The starting design was a 74-residue minibinder against a TOBE domain-containing protein from Actinokineospora xionganensis. All structures and effects on binding described here were computed, and none has been tested by experiment.

Target sequence: AGFIGSPAMNLHAGTVAGDAVRLGGLDITLPRDTVAAIREQQLSTVTVGVRPESLTVVPSGAPDAFGVVVDLVEELGADALVHGHVAGENGDRLVIRVDGRTPPSLGQEVTVSVRDPEELHLFHPETGERLV

Starting design: DKEFEEFLKSLRKYIEFAEKNIDNEYVRFLIETAKYFMEMYEKSDSPKKKEFAEQELREYVEKLKNRILRYLSQ

A model of the two together, with the target as the first chain:
């Protein structure tokens, strides 16, 4: 239970700005070594990966968070998978793993944050190779 | 539906090719996610879940095609 019932990774293009990457309209400050790797390759865009369990629903108005409109909820028992899209014109689709006891409703906008920027996975936008 | 069945046959071939030929973490994650939505489509009795899975699969097939094309262009 749960092995094949979950996507491995949300994968989206992210724009690099200074020491941050933009995901869902939010600039996320990256670890120093990660920034160095991006700068060494002179990248302005990266592919950003984030696992469903590395995203969390936070209270409305929380800092460092972005809006997601709920499109589908898969109840797995103790957990649920929330499929949604980033609010606004971007519309990037993503999956969030949440506690299954109080899942959000279809059409609800939830506020989402990346639990820890070190849990982001970054890949070269053209080759798909992991950035160290 | 015959059109979508042909689409799925095509997607399975792209997955097979990529699994055999492309050693890349990003591509492996694309494949795993595509397989997830294929299972949702196949196992769900809900028309809404099947339609949702179909829309997701169309995006993932394009991402996978792009990586295969880049691989072939060397």
């Amino acid at each position: 239970a749960g092995f094949i019932g979950s996507p491995a990774m949300n994968l989206h293009a992210g724009t690099v700005a200074g020491d941050a990457v933009r995901l869902g309209g939010l600039d996320i400050t990256l670890p120093r070594d990660t920034v160095a790797a991006i700068r060494e390759q002179q990248l302005s865009t990266v592919t950003v990966g984030v696992r469903p369990e590395s995203l969390t629903v936070v209270p409305s108005g929380a800092p460092d968070a972005f809006g997601v409109v709920v499109d589908l909820v898969e109840e797995l028992g103790a957990d649920a998978l929330v499929h949604g899209h980033v609010a606004g014109e971007n519309g990037d689709r993503l999956v969030i793993r949440v506690d299954g006891r109080t899942p959000p409703s279809l059409g609800q906008e939830v506020t989402v944050s990346v639990r820890d920027p070190e849990e982001l996975h970054l890949f070269h936008p053209e080759t798909g190779e992991r950035l160290v | 539906d015959k059109e979508f069945e042909e689409f799925l046959k095509s997607l399975r071939k792209y997955i097979e090719f990529a699994e055999k030929n492309i050693d890349n973490e990003y591509v492996r994650f694309l494949i795993e996610t595509a397989k997830y939505f294929m299972e949702m489509y196949e196992k769900s009795d809900s028309p809404k879940k099947k339609e949702f899975a179909e829309q997701e699969l169309r995006e993932y097939v394009e991402k996978l095609k792009n990586r295969i094309l880049r691989y072939l262009s060397q």

The binder's second helix lay across the target's Gly5 to Met9 loop and strand residues including Leu11, His83 and Phe123. Its third helix formed salt bridges to target Arg93 and reached the loop around target Glu126.

The first round put leucine in place of binder Glu25, phenylalanine in place of Tyr26 and aspartate in place of Glu59. The glutamates had paired with target Arg130 and Arg93, respectively, and the tyrosine had packed around target Leu11 and Phe123. Swapped into the starting design, these mutations impaired predicted binding. Phe26 and Asp59 preserved the old contacts, so the lost salt bridge to Arg130 was a plausible cause.

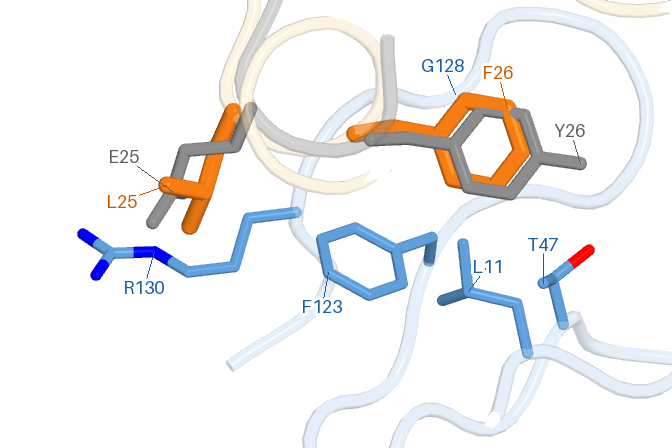
Phenylalanine at 26 and leucine at 25 near target Leu11, Phe123 and Arg130, with old side chains gray, new ones orange and target residues blue. Each close-up shows one of several predicted models, with close polar atoms joined by dashes; the text counts only contacts that most of the models share.

Next came methionine in place of Asn24, which hydrogen-bonded to the target's Thr127 backbone, with aspartate in place of Glu56 and glycine in place of Glu59, both partners of target Arg93. Predicted affinity stayed about the same, and the starting design was retained. The hydrogen bond and one salt bridge disappeared, but Asp56 still paired with Arg93, suggesting that one acid there could suffice.

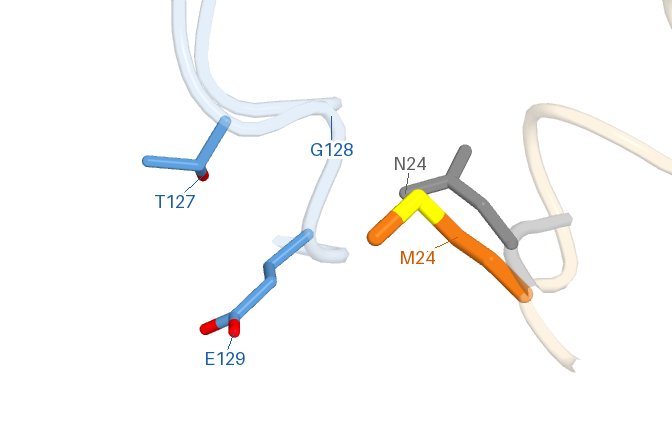
Methionine at 24 beside target Thr127, Gly128 and Glu129.

The third round placed aspartate at both Glu39 and Glu59, and arginine in place of Gln55. Apart from Glu59's salt bridge, these residues had only grazed the target. The modeled interface bound no differently, and the mutations were dropped. Asp59 kept the bridge, while the other two remained peripheral.

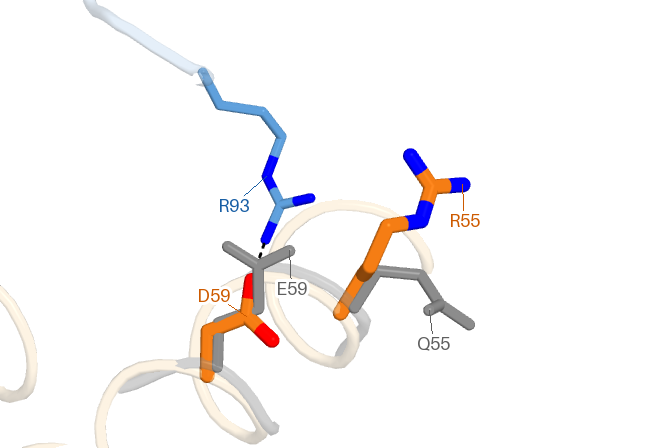
Aspartate at 59 and arginine at 55 near target Arg93.

The fourth round tried glutamine in place of Asn24, leucine in place of Tyr26 and tryptophan in place of Phe52, which rested on target Leu72 and His83. The combination was predicted to stabilize binding and became the running best. Trp52 spread onto target Asp71 and Arg93 and hydrogen-bonded to His83, as its larger ring with an NH group allows. Gln24 added a hydrogen bond to target Glu129, and Leu26 kept most of the tyrosine's packing. Either new bond may have helped.

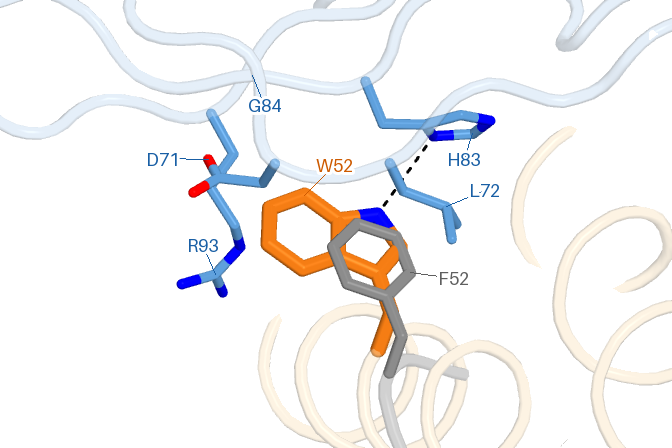
Tryptophan at 52 among target Asp71, Leu72, His83 and Arg93.

Round five put arginine in place of both Thr33 and Lys63, glutamine in place of Glu59 and serine in place of Arg67. Thr33 had skimmed target Pro7 to Met9, Glu59 had paired with Arg93, and Lys63 and Arg67 had bonded to the target backbone. Modeled association was disfavored relative to the running best. Arg33 found hydrogen bonds to target Met9 and Asn10, but these apparently could not offset losing the salt bridge and Arg67's hold on target Glu126 and Thr127.

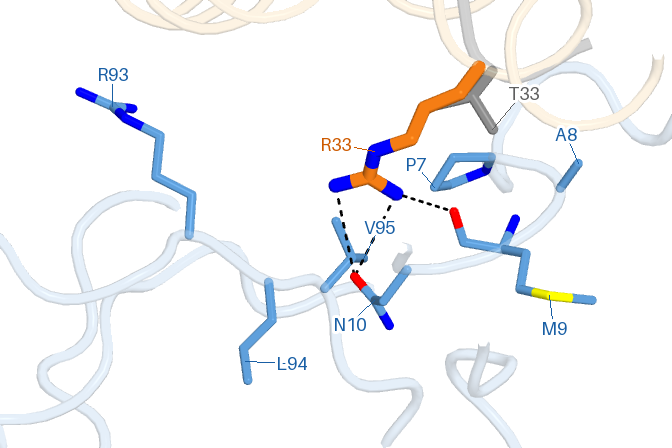
Arginine at 33 near target Met9 and Asn10.

Round six introduced methionine in place of Thr33, phenylalanine in place of Glu39, which touched target Gly2, and asparagine in place of Arg70, which held target Glu126 and Thr127. The predicted effect was strongly unfavorable. The complex could not be modeled with confidence, leaving no contacts to explain why.

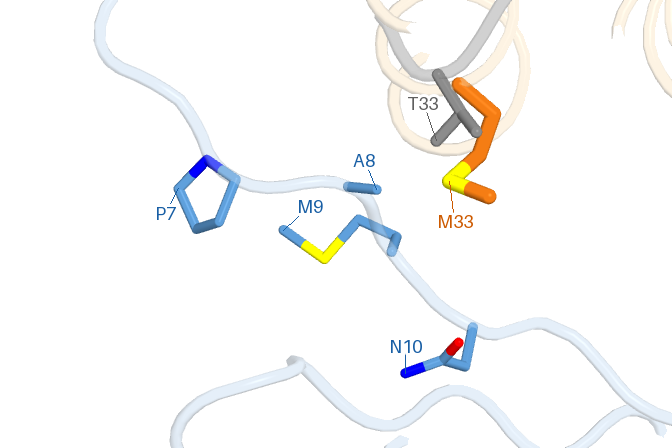
Methionine at 33 with target Pro7 to Asn10.

Round seven put asparagine in place of both Phe29 and Thr33, aspartate in place of Glu59 and methionine in place of Lys63. Phe29 had packed on target Met9 and Phe123, and Lys63 had bonded to the target's Leu11 backbone. Together they boosted predicted binding and were carried forward. Asn33 hydrogen-bonded to the backbone of target Ala8 and Met9, while Asn29 lay against the same residues. Short amides probably suited this exposed backbone, although no mutation was tested alone. Asp59 kept its salt bridge, and Met63 made no lasting contact.

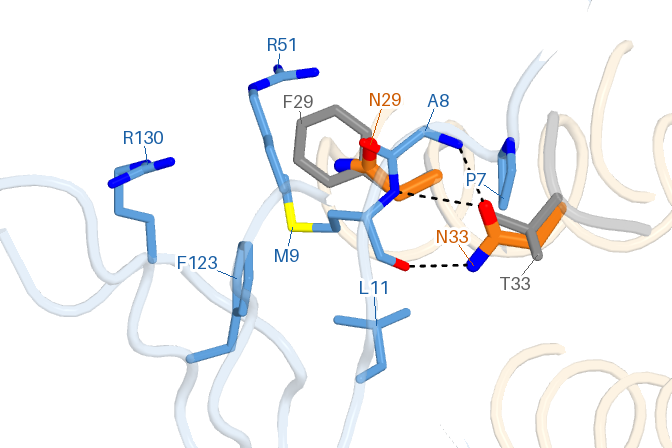
Asparagines at 29 and 33 near target Ala8, Met9 and Phe123.

Round eight tested tyrosine in place of Leu26, alanine in place of Glu32 and arginine in place of Lys48. Leu26 sat on target Leu11 and Phe123, Glu32 touched Ala8, and Lys48 brushed Asp71. Computed affinity was essentially unaltered, so the running best stood. Tyr26 regained target Thr47 and Arg48 bonded to the Asp71 backbone, perhaps balancing the reduced contact with Ala8.

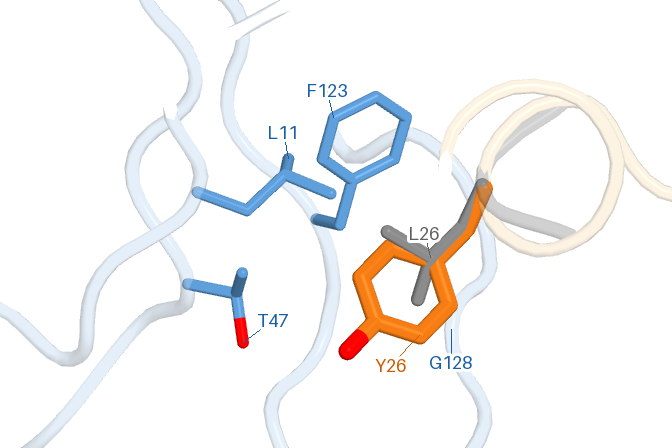
Tyrosine at 26 against target Leu11, Thr47 and Phe123.

The ninth round put phenylalanine in place of the backbone-bonding Asn33 and arginine in place of Lys49, which lay on target Leu72. This variant was predicted to bind far worse. Phe33 touched more of the target but could not replace the amide's hydrogen bonds, and binder Tyr36 lost target Gly5 and Ser6. The ring may have crowded the loop, outweighing Arg49's new bond to the target's Val73 backbone.

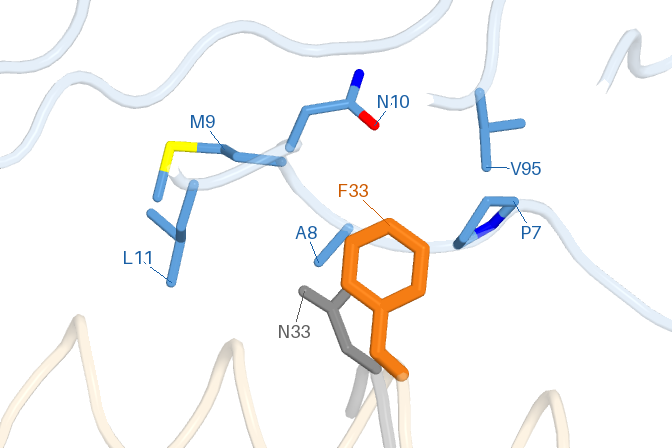
Phenylalanine at 33 among target Pro7 to Asn10 and Val95.

Round ten combined aspartate in place of Asn29, valine in place of Tyr36, arginine in place of Lys48 and glutamine in place of Lys49. Tyr36 had the broadest contacts of these, covering target Gly5 to Pro7 and hydrogen-bonding to Glu74 and His83. The set was strongly destabilizing for modeled binding. Val36 scarcely reached the loop, making the missing ring and hydroxyl the likeliest explanation.

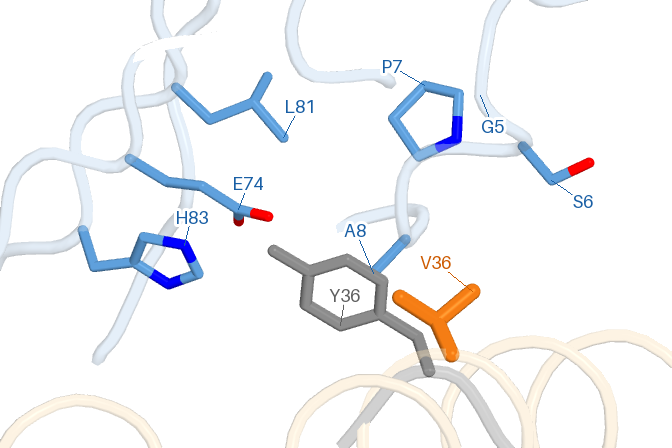
Valine at 36 near target Ser6, Glu74 and His83.

Round eleven used aspartate in place of Leu26, phenylalanine in place of Tyr36 and glycine in place of Glu56, altering the partners of target Leu11, Glu74 and Arg93, respectively. Predicted association fell far below that of the running best. Asp26 lost Leu11 and brought charge to a hydrophobic patch, Phe36 lacked the hydrogen-bonding hydroxyl, and Gly56 gave up a salt bridge. Binder Gln24 also lost its contacts, so the cost may have been shared.

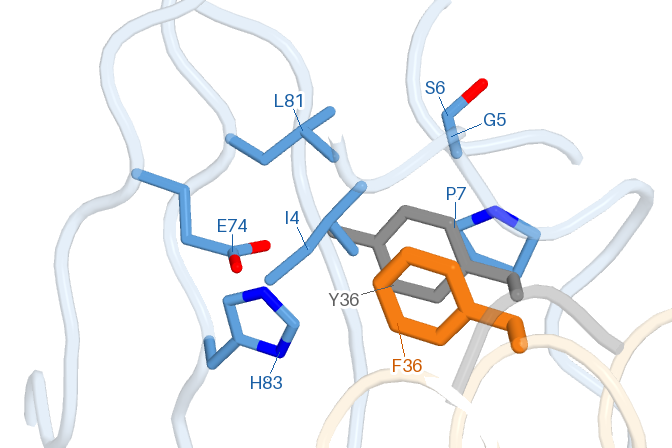
Phenylalanine at 36 near target Pro7, Glu74 and His83.

Round twelve put glutamine in place of both Asn33 and Arg70, and threonine in place of Glu56. The originals had bonded to the target's Ala8 and Met9, Glu126, and Arg93, respectively. The computed effect on binding was unfavorable. Gln33 retained the backbone bonds, but Thr56 and Gln70 hardly met their partners, which may account for the decline.

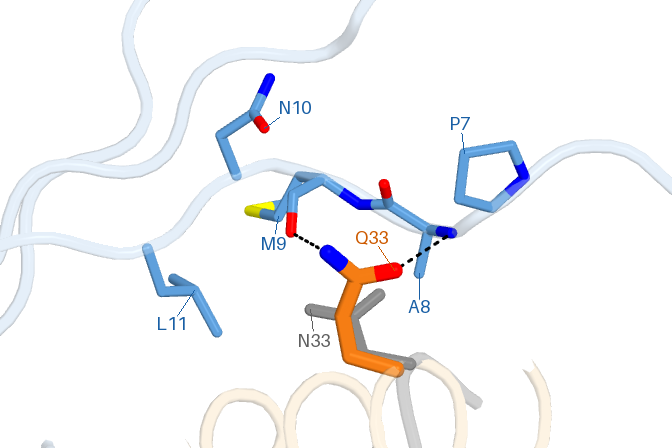
Glutamine at 33 beside target Ala8 and Met9.

Round thirteen revisited two of those sites, with proline in place of Glu56 and tryptophan in place of Arg70. The pair left predicted binding about unchanged and was not kept. Pro56 packed on target Arg93 and Trp70 on Glu126 and Thr127. Both salt bridges to Arg93 vanished, suggesting that packing could substitute for charge pairing.

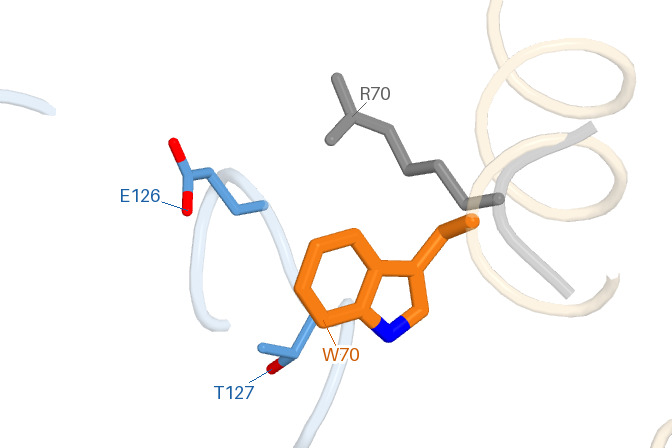
Tryptophan at 70 against target Glu126 and Thr127.

Round fourteen put methionine in place of Glu56, still paired with target Arg93, and lysine in place of Asn66, which had no stable contact. Predicted affinity increased, and this became the running best. Met56 packed on Arg93 while Asp59 maintained the salt bridge, and Lys66 reached the target's Pro125 backbone. Arginine's long side chain offers a surface for nonpolar packing, so either mutation could have contributed, despite Tyr36 losing target Leu81 and His83.

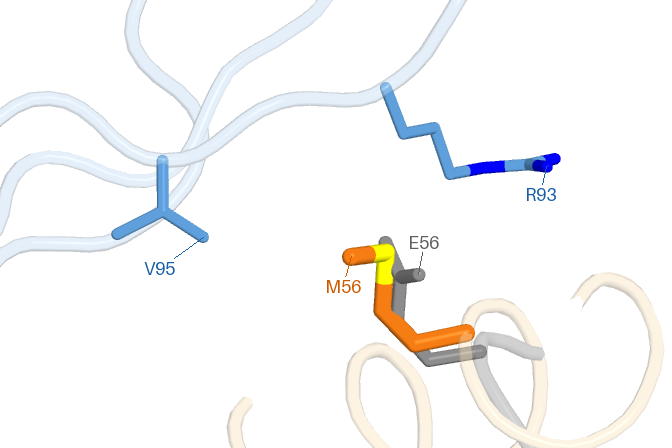
Methionine at 56 near target Arg93 and Val95.

Round fifteen brought histidine in place of Glu32, lysine in place of Phe37 and asparagine in place of Lys49. These had touched target Ala8, Pro7 and His83, and Leu72, respectively. The modeled interface bound far worse. His32 gained a bond to the target's Ser6 backbone and Asn49 kept Leu72, but Lys37 made only glancing contact. Exchanging an aromatic ring for a charge was probably the main cost.

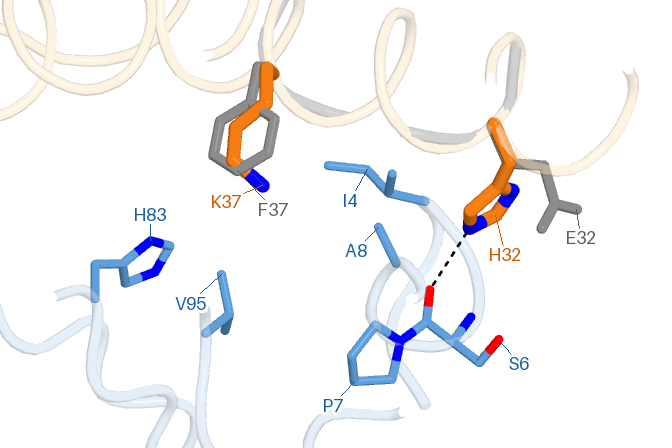
Histidine at 32 and lysine at 37 near target Ser6, Pro7 and His83.

Round sixteen put phenylalanine in place of Tyr36, methionine in place of Phe37, tryptophan in place of Met40 and aspartate in place of Arg70. Tyr36 and Met40 had both met target Glu74, Phe37 had covered Pro7 and His83, and Arg70 had lain on Glu126 and Thr127. The combination was predicted to destabilize binding. Both Glu74 contacts disappeared, Met37 packed poorly, and Asp70 may have been repelled by Glu126.

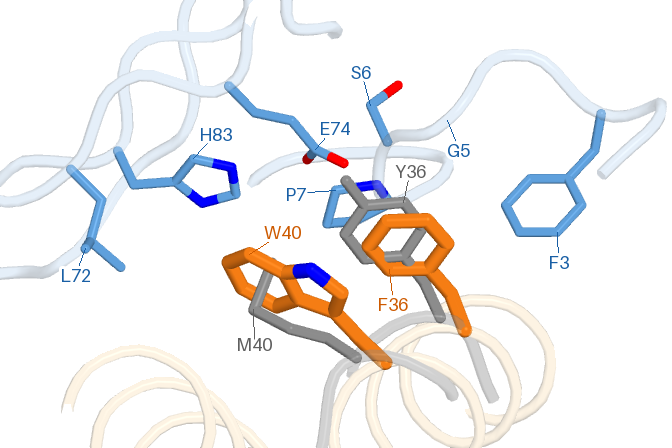
Phenylalanine at 36 and tryptophan at 40 near target Leu72, Glu74 and His83.

The best design overall came from round fourteen and included the mutations of rounds four and seven. It was predicted to bind far better than the starting design, with a confidently modeled interface.

Final design: DKEFEEFLKSLRKYIEFAEKNIDQELVRNLIENAKYFMEMYEKSDSPKKKEWAEQMLRDYVEMLKKRILRYLSQ

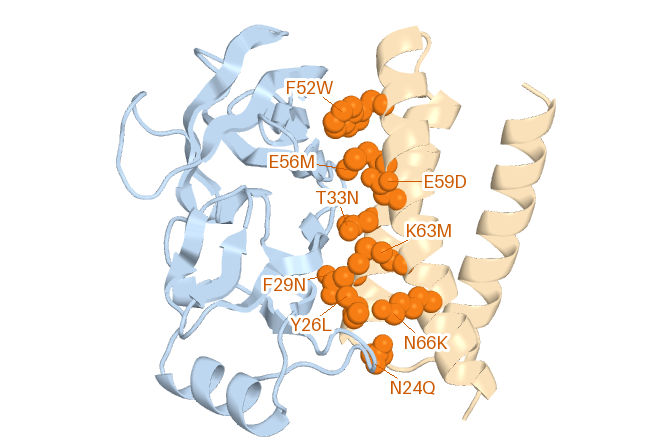
The final complex, with the target pale blue, the binder pale orange and the side chains that differ from the start as orange spheres.

Because mutations came in groups, the preferences at single positions are inferences. Along the target's Gly5 to Met9 loop, the predictions favor short amides at binder positions 29 and 33, tyrosine at 36 bonding to target Glu74, and phenylalanine at 37. They favor tryptophan at 52 over target Leu72 and His83, and leucine or tyrosine at 26 against target Leu11 and Phe123. Target Arg93 appears well served by methionine at 56 and an acid at 59, and target Arg130 by glutamate at 25. Long polar or basic side chains at 24, 66, 67 and 70 suit the target's Pro125 to Glu129 loop. The predictions argue against bulk at 33, charge at 26 or 37, and removing the ring or hydroxyl of Tyr36.